# A helical minibinder against a STAS domain

The starting design is a 76-residue minibinder that lays its first and third helices against a largely helical face of its target, a STAS domain-containing protein from Eubacteriales.

Target sequence: MVKIWMEQGRIYVGGIIINHHFKKVQRALEEMAREESRMVVDLGELEFIDETGVSQLLGMIDRFNDRGIQVELINAQDKVLARFLQVGARLWLDKQLFSKVG

Starting design: SSEKMKVIQEILAGWIESILEEAKEYPEDYRALKRAFDRYMRVARRGEDTNEPFLELLYVALGVLQRLEARARAAQ

Folding the sequences together gives this model.
């Protein structure tokens, strides 16, 4: 279902990310990160990702940045981009409400 | 936003900038998105709290993207 390959120094992630599929993506990115301080991840073949998968991917990118490793995501299809924006809006809304209460 | 979320904010904002290019054929959508994007960028460049302007940017971008998708489907 999830498909991961490397070509010309880029990591390609395709197919479907649901449930525990993200562990494969995480493993591939961690292996590349051992040798690179900048990674380009092409999502052009990614057809679907659930909300959990979006959250996990964004969280991992943040952790890579804390380690000095840049991750760039490119070529997401509009349907996948919409999922990222929807989850992003929820994350920021939750952060905004938490900050005002606390 | 917190420092931990800054990189995610930058990634999403970069993707939203690409939506501006798609929206150029639809002046009202383009203007709304451009206004929200420029406001976000001003706040971010000043080092001020970006939470509210980023959340607004996300909602505007979602609306524009959904309308772009609906128009593309109708043109088939």
């Amino acid at each position: 279902m999830v498909k991961i390959w490397m070509e010309q120094g880029r990591i390609y992630v395709g197919g479907i990310i649901i449930n525990h599929h993200f562990k494969k993506v995480q493993r591939a990115l961690e292996e590349m990160a051992r040798e690179e301080s900048r990674m380009v991840v092409d999502l052009g073949e990614l057809e679907f990702i659930d909300e959990t998968g979006v959250s996990q991917l964004l969280g991992m990118i943040d952790r890579f940045n804390d380690r000095g490793i840049q991750v760039e995501l490119i070529n997401a299809q509009d349907k996948v981009l919409a999922r990222f924006l929807q989850v992003g809006a929820r994350l920021w809304l939750d952060k905004q409400l938490f900050s005002k209460v606390g | 936003s917190s420092e931990k979320m800054k990189v995610i904010q930058e990634i999403l904002a970069g993707w939203i900038e690409s939506i501006l290019e798609e929206a150029k054929e639809y002046p009202e959508d383009y203007r709304a998105l451009k206004r929200a994007f420029d406001r976000y960028m001003r706040v971010a460049r000043r080092g001020e709290d970006t939470n509210e302007p980023f959340l607004e940017l996300l909602y505007v971008a979602l609306g524009v993207l959904q309308r772009l998708e609906a128009r593309a489907r109708a043109a088939q």

On binder helix 1, Ile8, Ile11, Trp15 and Ile16 cover a nonpolar patch that includes target Leu58, Ile61, Phe84 and Leu85. Helix 3 runs along the target from Trp92 to Asp78, and both binder helices meet the Trp92 ring.

All structures and effects on binding described here come from computation, not from laboratory measurement. Each candidate is made from the current lead and compared with it, and replacements always refer to binder residues.

## Around target Trp92 and Asn65

The first candidate changes Glu3 to Arg and Phe54 to Pro, and it underperforms the starting design in silico. Glu3 has no stable partner, whereas Phe54 rests against target Trp92. The variant cannot be placed reliably, perhaps because proline both removes the aromatic ring and disturbs helix 3.

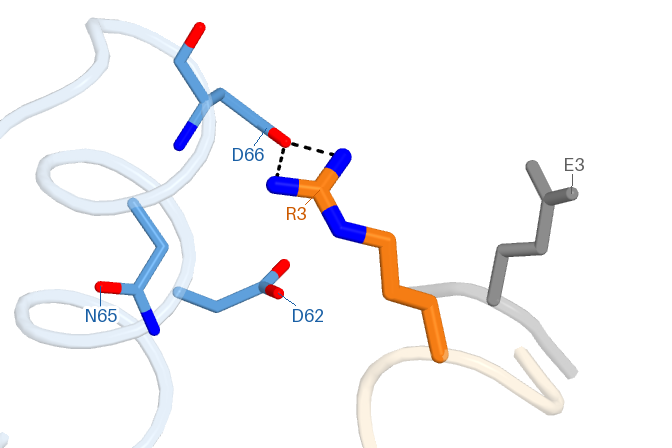
Glu3 (gray) to Arg (orange), with target Asp62, Asn65 and Asp66 in blue. These views use one predicted model apiece and draw its polar contacts as dashes; some don't hold up in repeat predictions, and the text doesn't count them.

With Leu55 to Ala and Tyr59 to Val, predicted binding is stronger. Binder position 55 keeps target Leu93 and trades Ala89 for Trp92, while Val59 only grazes the Ala89 that tyrosine covered. Binder Met5 loses target Lys95. Less bulk may let helix 3 settle differently, but the contacts do not clearly explain the gain. This candidate becomes the current lead.

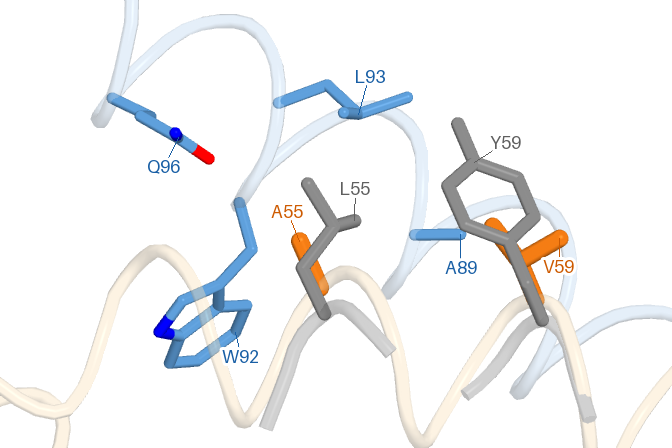
Leu55 to Ala and Tyr59 to Val, beside target Ala89, Trp92 and Leu93.

Changing Val7 to Ser and Glu52 to Thr makes the modelled interface deteriorate sharply. In the lead, Val7 lies against target Asn65 and Glu52 against target Gln96. No dependable arrangement emerges for the variant, suggesting that the smaller side chains give up useful packing at the rim.

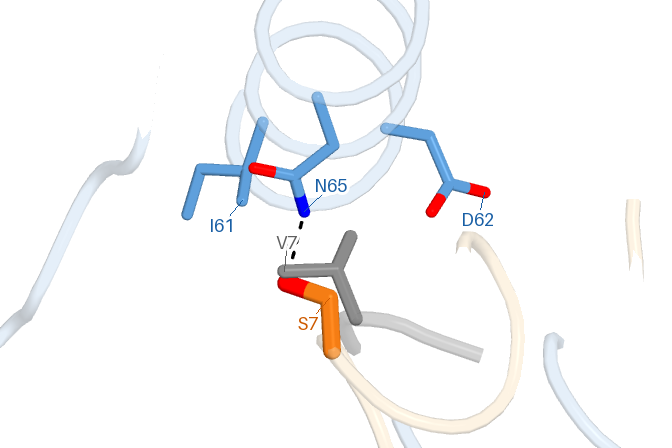
Val7 to Ser, near target Ile61, Asp62 and Asn65.

A candidate carrying Glu52 to Gln and Phe54 to Tyr is predicted to bind far more weakly. The original residues meet target Gln96 and Trp92, respectively. Both replacements look conservative, yet the binder's position becomes uncertain. A hydroxyl may be hard to accommodate beside Trp92, or the lost charge may matter.

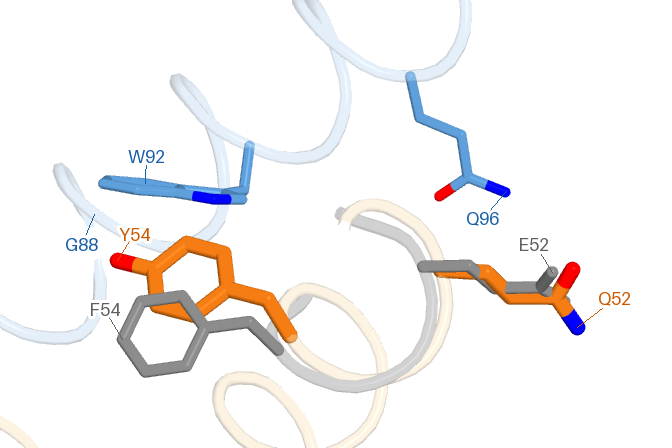
Phe54 to Tyr and Glu52 to Gln, overlaid on the lead's pose by target Gly88, Trp92 and Gln96.

## The patch at target Ala82, Leu85 and Gln86

Val7 to Lys, paired with Leu62 to Trp, underperforms badly in silico. Binder Leu62 normally fits against target Ala82, Leu85 and Gln86, and Val7 against Asn65. With no trustworthy model of the new complex, crowding by the large indole is only a plausible cause, as is the new charge at position 7.

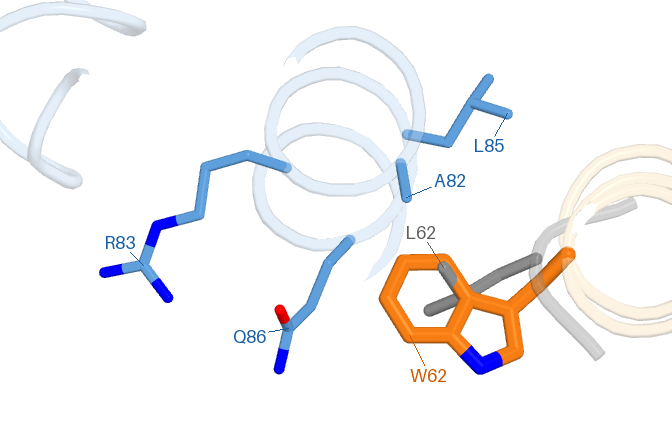
Leu62 to Trp, with target Ala82, Arg83, Leu85 and Gln86.

For Glu22 to Asn with Leu62 to Gln, predicted binding is much weaker. Removing Glu22 should ease repulsion from target Asp78, but glutamine puts a polar amide where leucine made nonpolar contacts. The binder finds no convincing placement, so any electrostatic relief appears to be outweighed.

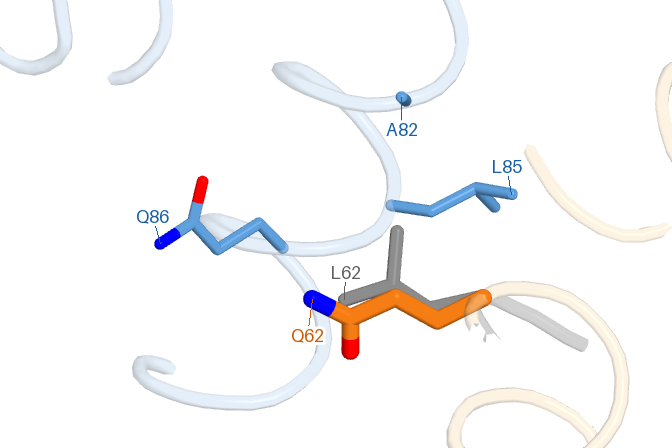
Leu62 to Gln, facing target Ala82, Leu85 and Gln86.

When Phe54 to Leu accompanies Leu62 to Gln, the modelled interface again deteriorates severely. This pair alters the packing at both target Trp92 and the Leu85 patch, leaving the docking unresolved. The results at binder position 62 are consistent with a need for leucine, although none isolates it.

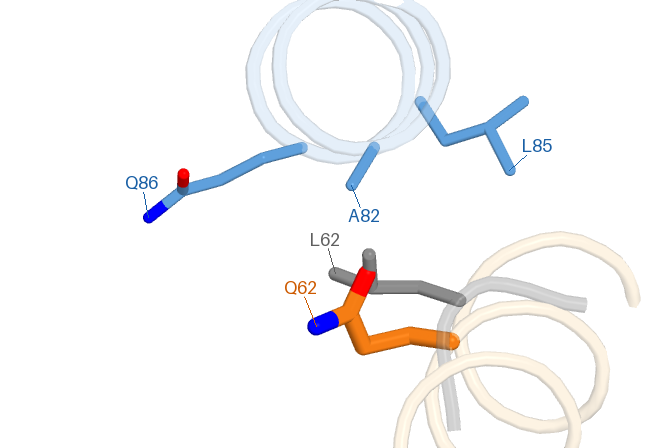
Leu62 to Gln, superimposed on the lead's pose at target Ala82, Leu85 and Gln86.

## Target Leu81 and the surroundings of Trp92

The next candidate changes Ile19 to Val and returns Ala55 to Leu, and it is predicted to bind much more tightly. Leu55 reaches target Ala89 while keeping the Trp92 and Leu93 contacts of alanine, and the shorter Val19 nearly withdraws from target Leu81. Elsewhere, binder Gln9 gains a hydrogen bond to Trp92, binder Met5 meets target Leu91 and Lys95, and binder Glu69 no longer holds its charge close to target Asp78. Fuller packing around Trp92 may explain the gain, but the credit belongs to the pair. Both replacements join Val59 in the current lead.

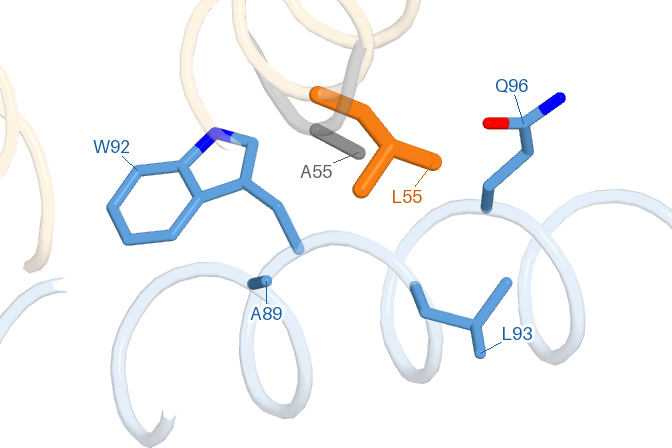
Ala55 to Leu, among target Ala89, Trp92, Leu93 and Gln96.

Asn51 to Ser together with Leu55 to Ala gives far weaker predicted binding. In this lead Asn51 only brushes target Trp92, Lys95 and Gln96, while Leu55 spans Ala89, Trp92 and Leu93. The variant has no well-defined binding mode. Since an earlier lead tolerates Ala55, the cause may be the serine or the combination, now alongside Val19.

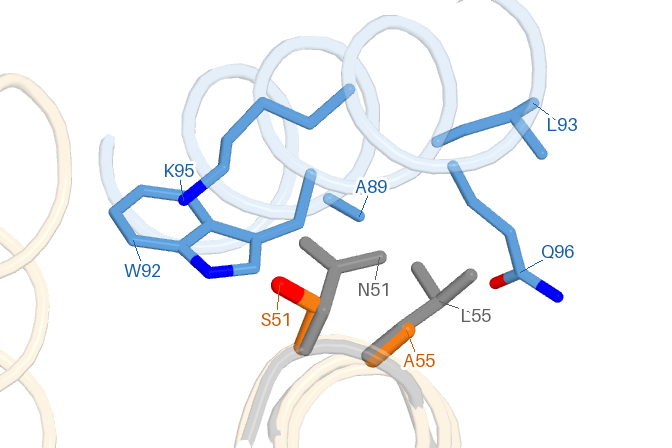
Leu55 to Ala and Asn51 to Ser, laid onto the lead's pose near target Ala89, Trp92, Leu93 and Gln96.

Replacements of Gln9 to His and Val19 to Ala yield a candidate that greatly underperforms in silico. Gln9 both touches and hydrogen-bonds to target Trp92, and Val19 just reaches target Leu81. Histidine may miss that bond's geometry and alanine may fall short of Leu81, though the model is too uncertain to show either.

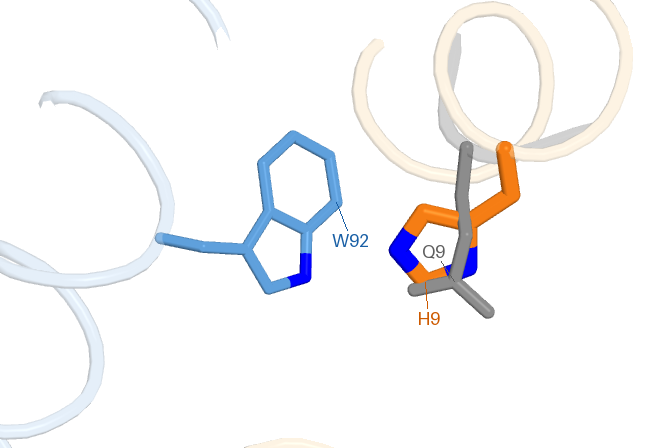
Gln9 to His, overlaid on the lead's pose beside target Trp92.

## Helix 1 and the surface around target Phe84

With Met5 to Gly and Leu12 to Tyr, the modelled interface improves. Leu12 only skims target Phe84, Leu85 and Gly88. Tyrosine presses against these residues, reaches target Leu58 and hydrogen-bonds to the Phe84 backbone. Binder Ile8 also gains target Ile61, and binder Ala61 gains target Leu85.

There are costs. Gly5 gives up methionine's packing on target Leu91, Trp92 and Lys95, making only faint contact with Asp62 and Trp92. Target Trp92 loses its hydrogen bond with binder Gln9 and its contact with binder Leu58, and the charge of binder Glu69 again approaches target Asp78. The tyrosine probably compensates by filling space while satisfying its hydroxyl, but it is not tested alone. Both replacements pass into the current lead.

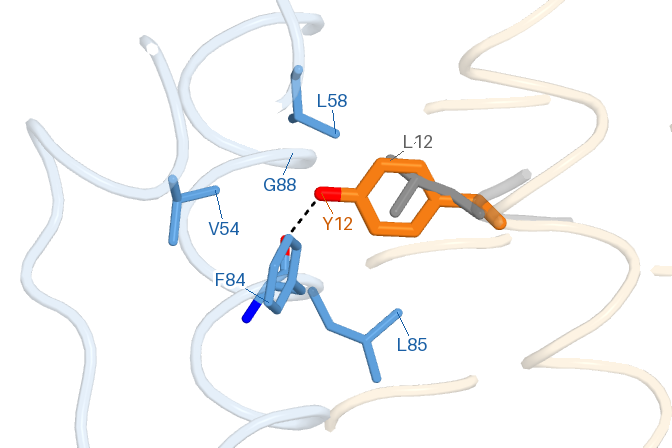
Leu12 to Tyr, with target Leu58, Phe84, Leu85 and Gly88.

Gly5 to Ile combined with Ile16 to Lys is predicted to bind much more weakly. Gly5 makes little contact, but Ile16 sits on target Leu85. No reliable complex results, and the cost of burying a lysine charge on that nonpolar surface is a likely reason.

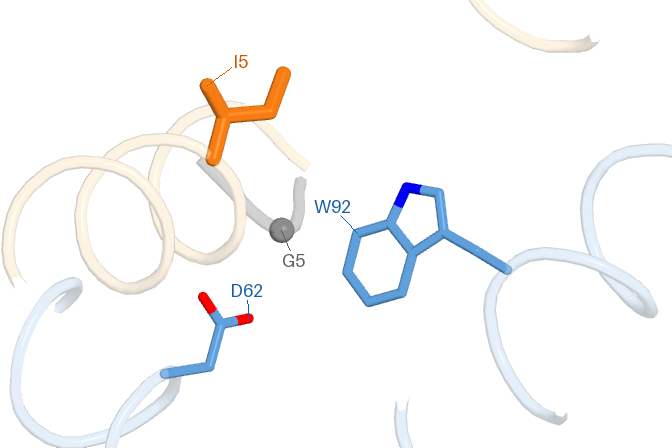
Gly5 to Ile, superimposed on the lead's pose near target Asp62 and Trp92.

## The binder's N-terminus and helix 3

After Ser2 to Met and Asn51 to Trp, the modelled interface deteriorates markedly. Position 2 has no lasting contact in either form. Asn51 touches and hydrogen-bonds to target Trp92 in this lead, whereas tryptophan finds no steady partner. The binder shifts, separating its Ile8 from target Trp92 and its Leu58 from target Gly88, which suggests that the site suits a compact polar group.

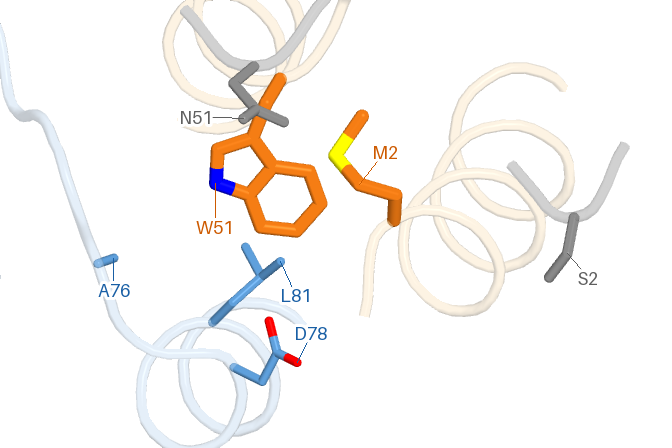
Asn51 to Trp and Ser2 to Met, with the lead laid onto the new pose and target Ala76, Asp78 and Leu81 drawn.

The candidate with Ser2 to Ile and Leu58 to Ala underperforms by a wide margin in silico. Ser2 has no regular partner, while binder Leu58 covers target Gly88 and Ala89. Such small residues leave room for a partner to fill, so alanine may open a cavity, though the variant's placement is unresolved.

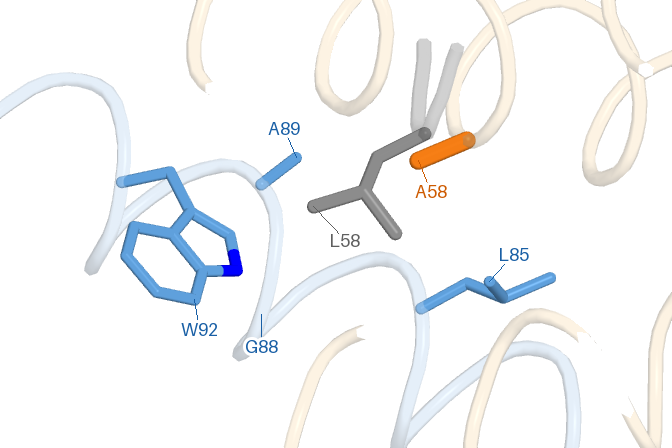
Binder Leu58 to Ala, opposite target Leu85, Gly88, Ala89 and Trp92.

## The patch at target Leu58 and Ile61

Changing Ile8 to Phe and Tyr12 to Ile makes predicted binding far weaker. Ile8 bridges target Leu58, Ile61 and Trp92, next to the site that Tyr12 fills. The variant does not dock convincingly. An isoleucine side chain cannot hydrogen-bond to the target's Phe84 backbone, and phenylalanine may be too bulky at position 8.

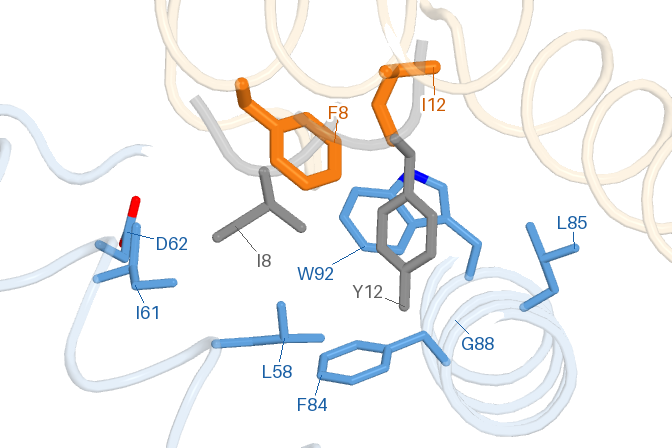
Tyr12 to Ile and Ile8 to Phe, overlaid on the lead's pose by target Leu58, Ile61, Phe84 and Trp92.

With Lys4 to Gln and Ile8 to Glu, the binder is predicted to bind far more weakly. Lys4 lightly touches target Lys95 and Ile8 lies on the nonpolar patch, but neither new residue holds a contact. Binder Val7 also loses target Asp62. A carboxylate probably suits this patch poorly because it must shed water without gaining a charged partner.

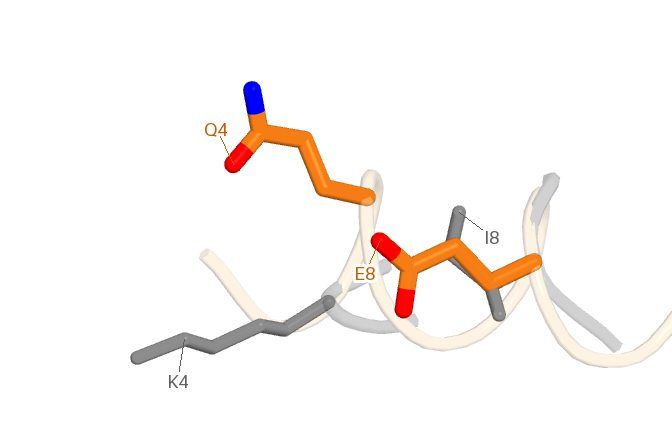
Ile8 to Glu and Lys4 to Gln, with the lead laid onto the candidate's pose.

## The interface as a whole

The best design in the series carries Met5 to Gly, Leu12 to Tyr, Ile19 to Val and Tyr59 to Val, and it far outperforms the starting design in silico, with a confidently modelled interface.

Its sequence: SSEKGKVIQEIYAGWIESVLEEAKEYPEDYRALKRAFDRYMRVARRGEDTNEPFLELLVVALGVLQRLEARARAAQ

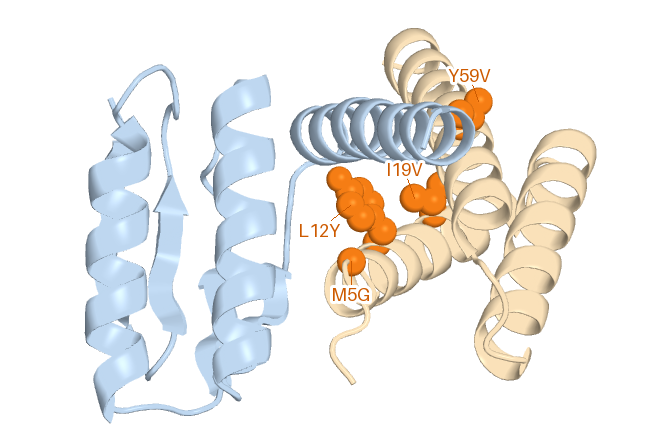
The whole complex, with the target pale blue, the binder pale orange and side chains that differ from the start as orange spheres.

The predictions favor a continuous nonpolar face built from two helices, although paired replacements make each position's role an inference. On binder helix 1, this means aliphatic residues at 8, 11 and 16, together with Tyr12 and Trp15, whose rings pack while hydrogen-bonding to the target backbone at Phe84 and Leu73, respectively. On helix 3, leucines at 55, 58, 62 and 65 follow the target from Leu93 to Asp78. Target Trp92 is best surrounded by binder Ile8, Phe54 and Leu55 and the amides of Gln9 and Asn51. Small residues suffice at binder positions 5, 19 and 59.

The same predictions disfavor designs with charge at binder position 8 or 16, a polar or oversized residue at 62, alanine at 58, or substitutes for Asn51 and Phe54. Binder Glu22 and Glu69 remain near target Asp78, so like charges at the rim appear more tolerable than disruption of the nonpolar center.